Researcher: The binder covers a largely hydrophobic surface of dihydroneopterin aldolase from unclassified Bacteroidota, made of strands, loops and helices.

The target is: MKYITALTGLEFYSYHGLYAEEQILGQLFKVDMKVTIDIDKPITYIEDAVDYEILFNTAKEEMAVSQELIETVAQRILARLQNHFVTATSIEVTIYKPNPAGVFKSGVASVTFSV

The starting nanobody, numbered sequentially rather than by an antibody scheme, is: EVQLVESGGGLVQAGDSLRLSCTASGRTLSNRPVAWFRQAPGKEREFVSVIISGIGYIDYADSVRGRFSISADSAKNTVYLQMNSLKPEDTAVYYCAVARGFVRWSGGYYFDDIHWGQGTQVTVSS

A model of the two together, with the target as the first chain:
């Protein structure tokens, strides 16, 4: 049986970006994370469940450190979640960036890293 | 270090208005989240409103949406909270705060490296 835990819709005001204006003014990013574990027994103890607080705090800490590339941030989050959730069969991290460099009148660019 | 000074609190009657001010020294507010919180007696501090004036971002707690209005005057390095149609349940100490950034999830705000003002009392009598 697959046990899938997701934390979605986290919106961050953070200072990621290649350009100095982005690093000074900041932007609103969104982050989604998903952890998948194969289980053969019901979840009955809190230590057997995926702790949302770990997902939340990992994303919060990594998003608080300005990076030029959101790919770097997503990969750092993924690595930390892998190190914590050693039994996970899949972990997925997506970061959404609004209106990249004004290429489109509307829209959202995203990067996804998964194992 | 940033210093925040709130002013404009007082005693008013239900239905009245008040305007709170938060003036900063030591840091420009325009590129930072600036928020108002309030704490009623015996309760935890709760989010009221946030502004990031440099990008035009504004948000409110549902309990005050439509009654309260947040704004900024960057020339005075000051953020305002206009509180209209005040109710007894709005009685609290109101705190101004500035943060480095935030995460928002499920309608809640979690601010990074938050720095608090001293607070100003607002009392709304029925």
């Amino acid at each position: 049986m697959k046990y899938i835990t997701a934390l979605t819709g986290l919106e961050f005001y953070s200072y990621h970006g290649l350009y100095a204006e982005e690093q000074i003014l900041g932007q609103l990013f969104k982050v989604d994370m998903k952890v998948t574990i194969d289980i053969d027994k019901p979840i009955t103890y809190i230590e057997d469940a995926v702790d949302y607080e770990i997902l939340f705090n990992t994303a919060k800490e990594e998003m608080a450190v300005s990076q030029e590339l959101i790919e770097t941030v997503a990969q750092r989050i993924l690595a930390r979640l892998q190190n914590h959730f050693v039994t996970a069969t899949s972990i997925e991290v997506t970061i959404y960036k609004p209106n990249p460099a004004g290429v489109f009148k509307s829209g959202v660019a995203s990067v996804t890293f998964s194992v | 270090e940033v210093q925040l000074v709130e002013s404009g609190g007082g005693l008013v009657q239900a239905g009245d208005s008040l305007r709170l001010s938060c003036t900063a020294s030591g840091r420009t507010l325009s590129n930072r989240p600036v928020a108002w919180f309030r704490q009623a007696p015996g309760k935890e501090r709760e989010f009221v409103s946030v502004i990031i004036s440099g990008i035009g971002y504004i948000d409110y707690a549902d309990s005050v949406r439509g009654r309260f209005s947040i704004s900024a005057d960057s020339a005075k390095n000051t953020v305002y909270l206009q509180m209209n149609s005040l109710k007894p349940e709005d009685t609290a100490v109101y705190y101004c705060a500035v943060a480095r950034g935030f995460v928002r999830w499920s309608g809640g705000y979690y601010f990074d490296d938050i720095h608090w003002g001293q607070g100003t009392q607002v009392t709304v009598s029925s």

Modeller: Its CDR3 loop pairs backbones with the target's Glu11 and Tyr13, while CDR1 and CDR2 gather around Tyr13, Leu25 and Leu28. These structures and binding effects, however believable, are computed rather than measured.

Researcher: Is swapping proline 33 to tyrosine in CDR1 likely to make the binder stickier?

Modeller: No, likely far less sticky. Pro33 rests against the target's Tyr13, and the mutant has no reliable predicted pose. The larger ring probably lacks room.

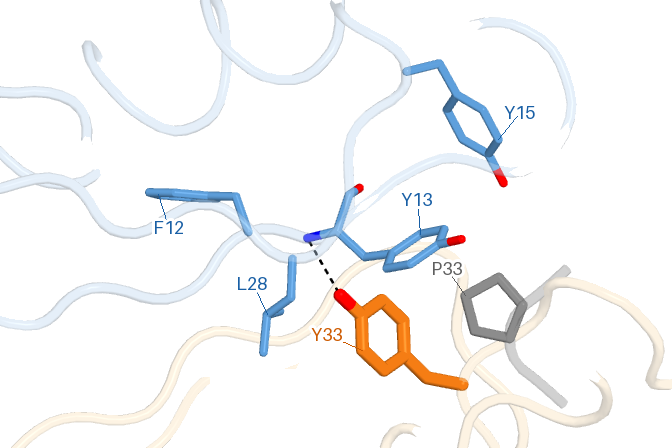
Proline 33 to tyrosine near Tyr13 and Tyr15, with the old side chain gray, the new orange and target residues blue. These views use one predicted model apiece and draw its polar contacts as dashes; the discussion ignores those that don't recur across predictions.

Researcher: How does tryptophan 105 to tyrosine, in CDR3, affect recognition?

Modeller: Predicted recognition suffers. Trp105 lies against the target's Leu7 and Leu10 and hydrogen-bonds to its Thr8 backbone. Tyrosine only grazes Leu10 and Phe56, apparently too small to fill the site.

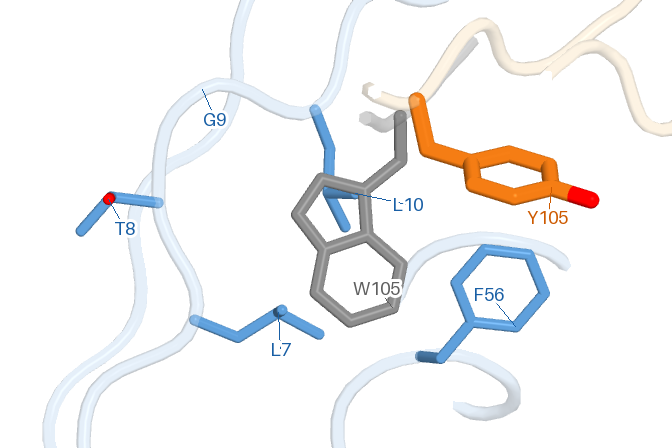
Tryptophan 105 to tyrosine, with the target's Leu7, Thr8, Leu10 and Phe56.

Researcher: Does isoleucine 52 to phenylalanine, in CDR2, leave binding better or worse?

Modeller: Much worse, in the predictions. Ile52 also touches the target's Tyr13, and phenylalanine yields no trustworthy pose, which suggests crowding.

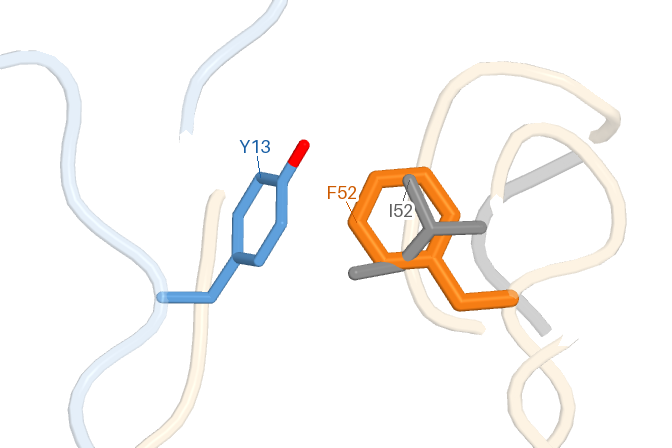
Isoleucine 52 to phenylalanine beside the target's Tyr13.

Researcher: With tryptophan 105 to proline as the only difference, would binding stay the same?

Modeller: No, it is expected to fall sharply, and the pose becomes uncertain. Proline lacks the ring system that reaches the target's leucines and Thr8, and may also distort the loop.

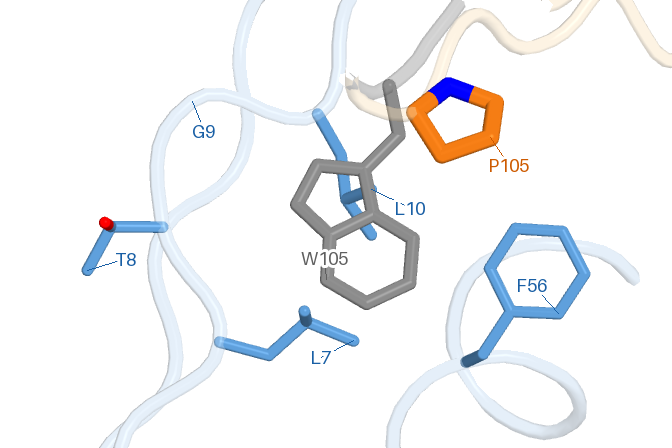
Tryptophan 105 to proline, with the target's Leu7, Thr8 and Leu10.

Researcher: Does phenylalanine 102 to leucine, in CDR3, leave affinity intact?

Modeller: Yes, predicted affinity is about the same. Leucine loses the target's Leu28 but keeps both packing and backbone pairing with Tyr13, which may matter more. Neighbouring contacts shift, and the swap is not kept.

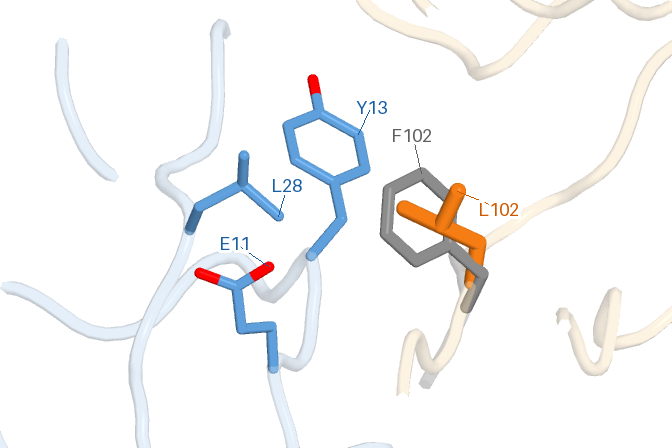
Phenylalanine 102 to leucine, with the target's Glu11, Tyr13 and Leu28.

Researcher: Is the tryptophan 105 to arginine mutant worth synthesizing for tighter binding?

Modeller: No, it is predicted to bind far worse. Arginine meets the target's Leu10 and Phe56 and forms a salt bridge with Glu53, but gives up Leu7 and Thr8. A charge pair seems a poor substitute for a broad ring on this greasy patch.

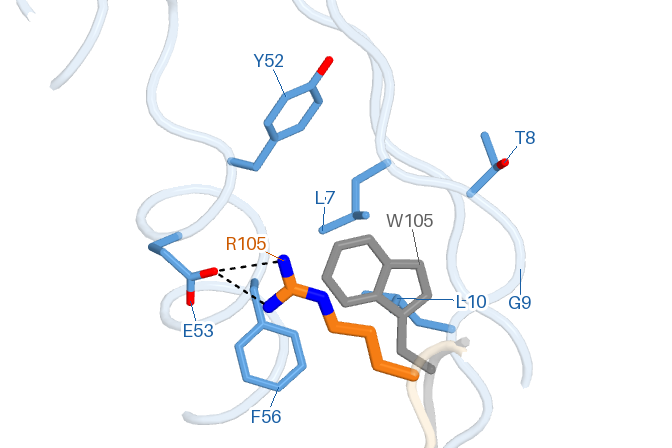
Tryptophan 105 to arginine, with the target's Leu10, Glu53 and Phe56.

Researcher: Is asparagine 31 to tryptophan, in CDR1, likely to make the binder stickier?

Modeller: No, likely unchanged. Both residues touch the target's Leu25 and make a backbone hydrogen bond to Tyr15, and the mutant adds one to Tyr13. Backbone bonds need no particular side chain, which may explain the tolerance. Asn31 stays.

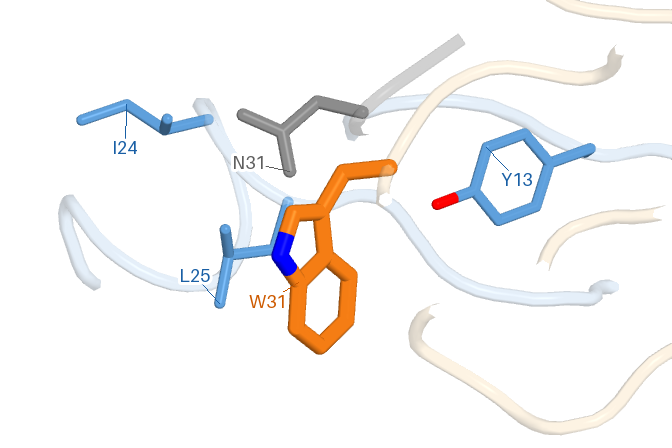
Asparagine 31 to tryptophan, with the target's Tyr13, Ile24 and Leu25.

Researcher: What does proline 33 to isoleucine do to recognition?

Modeller: Modelled recognition suffers. Isoleucine still meets the target's Tyr13, but the binder's Asn31 loses its bond to Tyr15. Together with the tyrosine mutant, this suggests compact, rigid proline helps position CDR1.

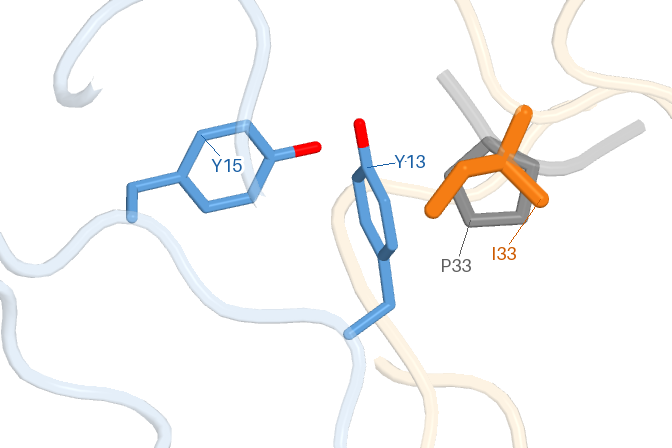
Proline 33 to isoleucine, with the target's Tyr13 and Tyr15.

Researcher: Is tyrosine 110 to leucine, in CDR3, better or worse than the best design so far?

Modeller: Neither; predicted binding looks about equal. Leucine keeps the target's Phe56 and adds Lys60, while the binder's Trp105 loses Leu7, Thr8 and Leu10. The contacts don't explain why that costs so little. Tyr110 stays.

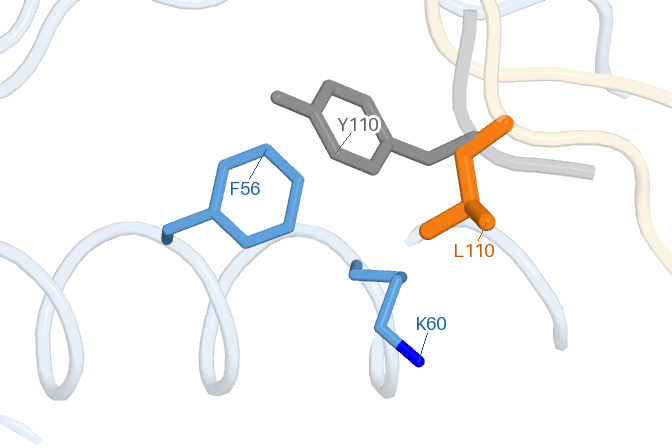
Tyrosine 110 to leucine, with the target's Phe56 and Lys60.

Researcher: Would binding stay the same with just tryptophan 105 to threonine?

Modeller: No, it is expected to decrease. Threonine touches only the target's Phe56 and is presumably too short to reach the leucines and Thr8.

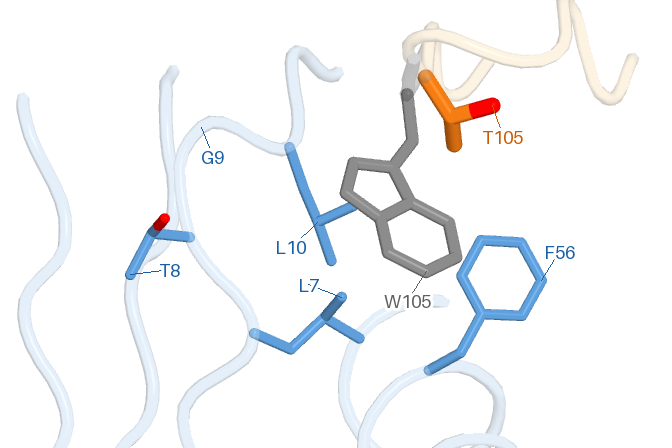
Tryptophan 105 to threonine, with the target's Leu7, Thr8, Leu10 and Phe56.

Researcher: Does affinity survive glycine 101 to proline in CDR3?

Modeller: No, predicted affinity drops steeply. Both residues just brush the target's Tyr13, but among other shifts, the binder's Arg100 loses its backbone hydrogen bond to Tyr15. Proline may force an unsuitable bend.

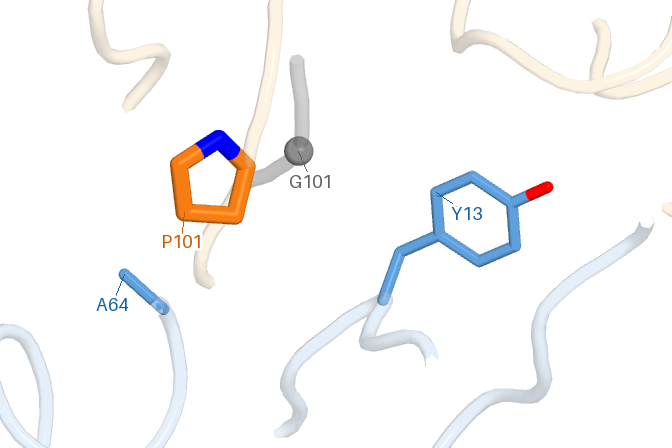
Glycine 101 to proline, with the target's Tyr13 and Ala64.

Researcher: Is aspartate 112 to proline, in CDR3, worth making?

Modeller: No, it probably binds worse. Aspartate lightly touches the target's Lys60 and Ala64, whereas proline makes no lasting contact. The binder's Val103 also loses Leu10, and Trp105 loses Leu7 and Thr8. Both the missing charge and a reshaped loop could contribute.

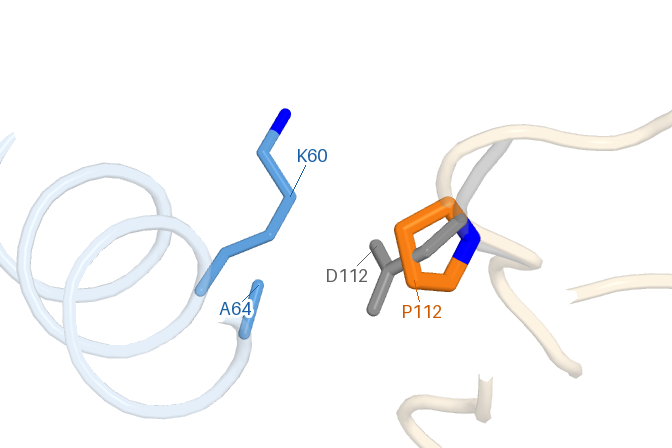
Aspartate 112 to proline, with the target's Lys60 and Ala64.

Researcher: Is isoleucine 52 to alanine likely to make the binder stickier?

Modeller: Yes, likely stickier, so this becomes the best design so far. Alanine still packs against the target's Tyr13. Given the phenylalanine result, less bulk may let that ring settle more comfortably. The other contacts don't explain the gain: the binder's Tyr110 takes over Lys60 from Val103, and Trp105 loses Leu7 and Thr8.

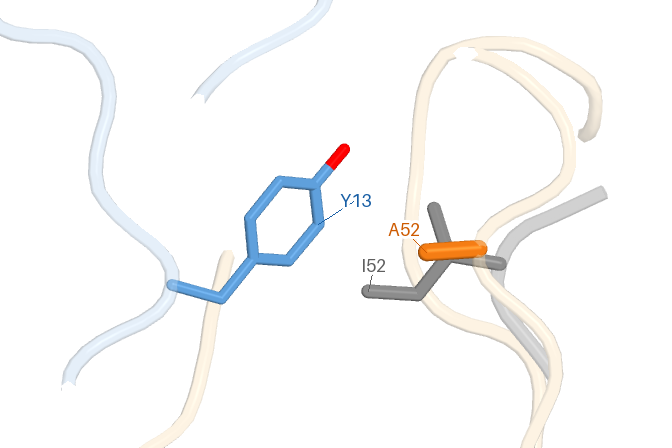
Isoleucine 52 to alanine beside the target's Tyr13.

Researcher: With Ala52 in place, how does glycine 54 to arginine, in CDR2, affect recognition?

Modeller: Predicted recognition suffers badly. Arginine turns a glancing contact with the target's Leu25 into real packing, but the binder's Asn31 loses Tyr15 and Ile24, and Val103 loses Leu10. The long side chain may push the binder out of position.

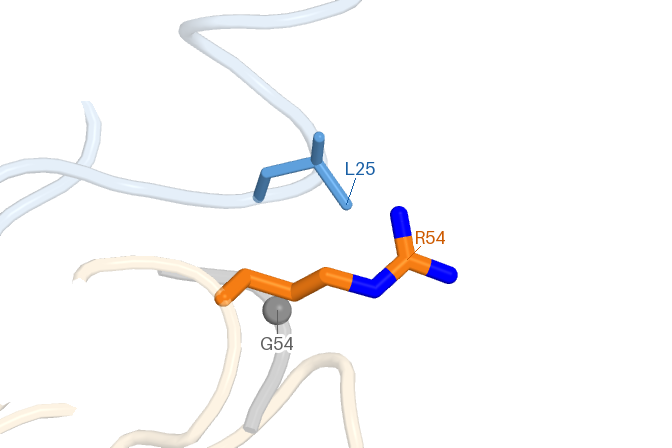
Glycine 54 to arginine beside the target's Leu25.

Researcher: Is glycine 101 to alanine better or worse than the best design so far?

Modeller: Worse, as modelled. Alanine skims the target's Tyr15 as well as Tyr13, but the binder's Asn31 comes away from Ile24 and Leu25. As with proline, the loop seems to need glycine's small size or flexibility.

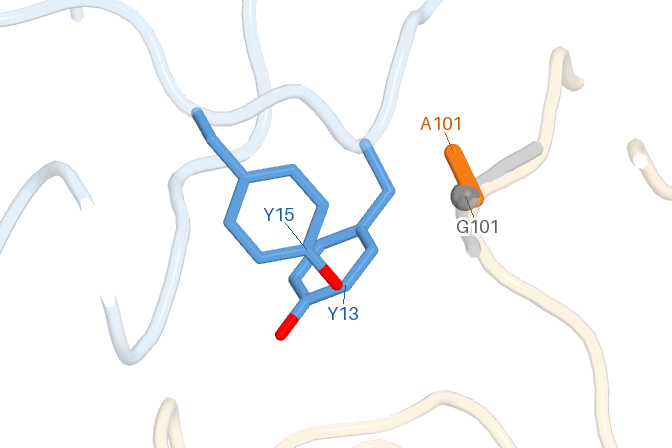
Glycine 101 to alanine, with the target's Tyr13 and Tyr15.

Researcher: If glycine 108 to glutamine, in CDR3, were the only difference from the Ala52 design, would binding stay the same?

Modeller: No, it is predicted to increase, and the swap is kept. Neither residue makes steady contact with the target, yet the binder's Trp105 regains Leu7 and Thr8, and Val103 takes Lys60 back from Tyr110. Glutamine may act indirectly by steadying the loop.

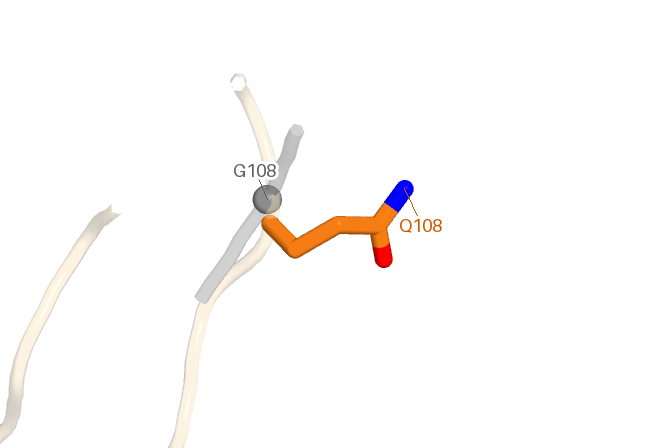
Glycine 108 to glutamine, with no target residue close enough to draw.

Researcher: Which design comes out best overall?

Modeller: The one combining isoleucine 52 to alanine with glycine 108 to glutamine. It is predicted to bind better than the start, with a confidently modelled interface.

Its sequence is: EVQLVESGGGLVQAGDSLRLSCTASGRTLSNRPVAWFRQAPGKEREFVSVIASGIGYIDYADSVRGRFSISADSAKNTVYLQMNSLKPEDTAVYYCAVARGFVRWSGQYYFDDIHWGQGTQVTVSS

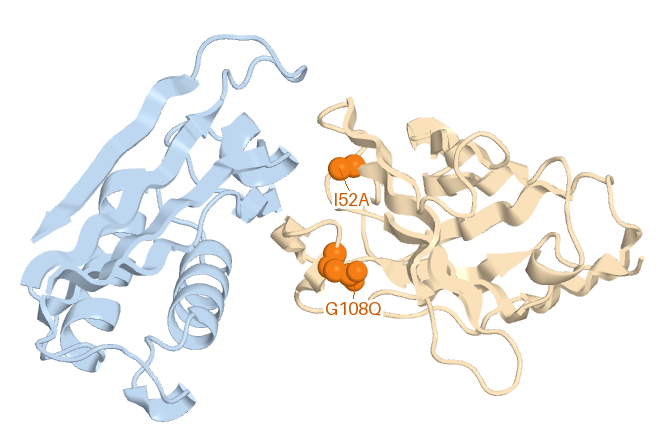
The final complex, with the target pale blue, the binder pale orange and the changed side chains as orange spheres.

Researcher: So what does this target want from a binder?

Modeller: The predictions favor a CDR3 that pairs backbones with the target's Glu11 and Tyr13 and covers its hydrophobic patch. The binder's Trp105, preferred over every replacement tried, spans Leu7, Leu10 and Phe56, while Val103 sits against Leu10, Phe12, Phe56 and Lys60. The binder's Arg104 and Asp112 form salt bridges with Glu11 and Lys60. Its positions 102 and 110 accept leucine in place of an aromatic ring, and 31 tolerates tryptophan.

Around the target's Tyr13 and Leu25, the predictions favor small binder residues: Pro33, Ala52, Gly54 and Gly101. Away from the interface, they prefer glutamine to glycine at 108. They argue against added bulk at those tight positions, new prolines in CDR3, and trading Trp105's ring for a salt bridge.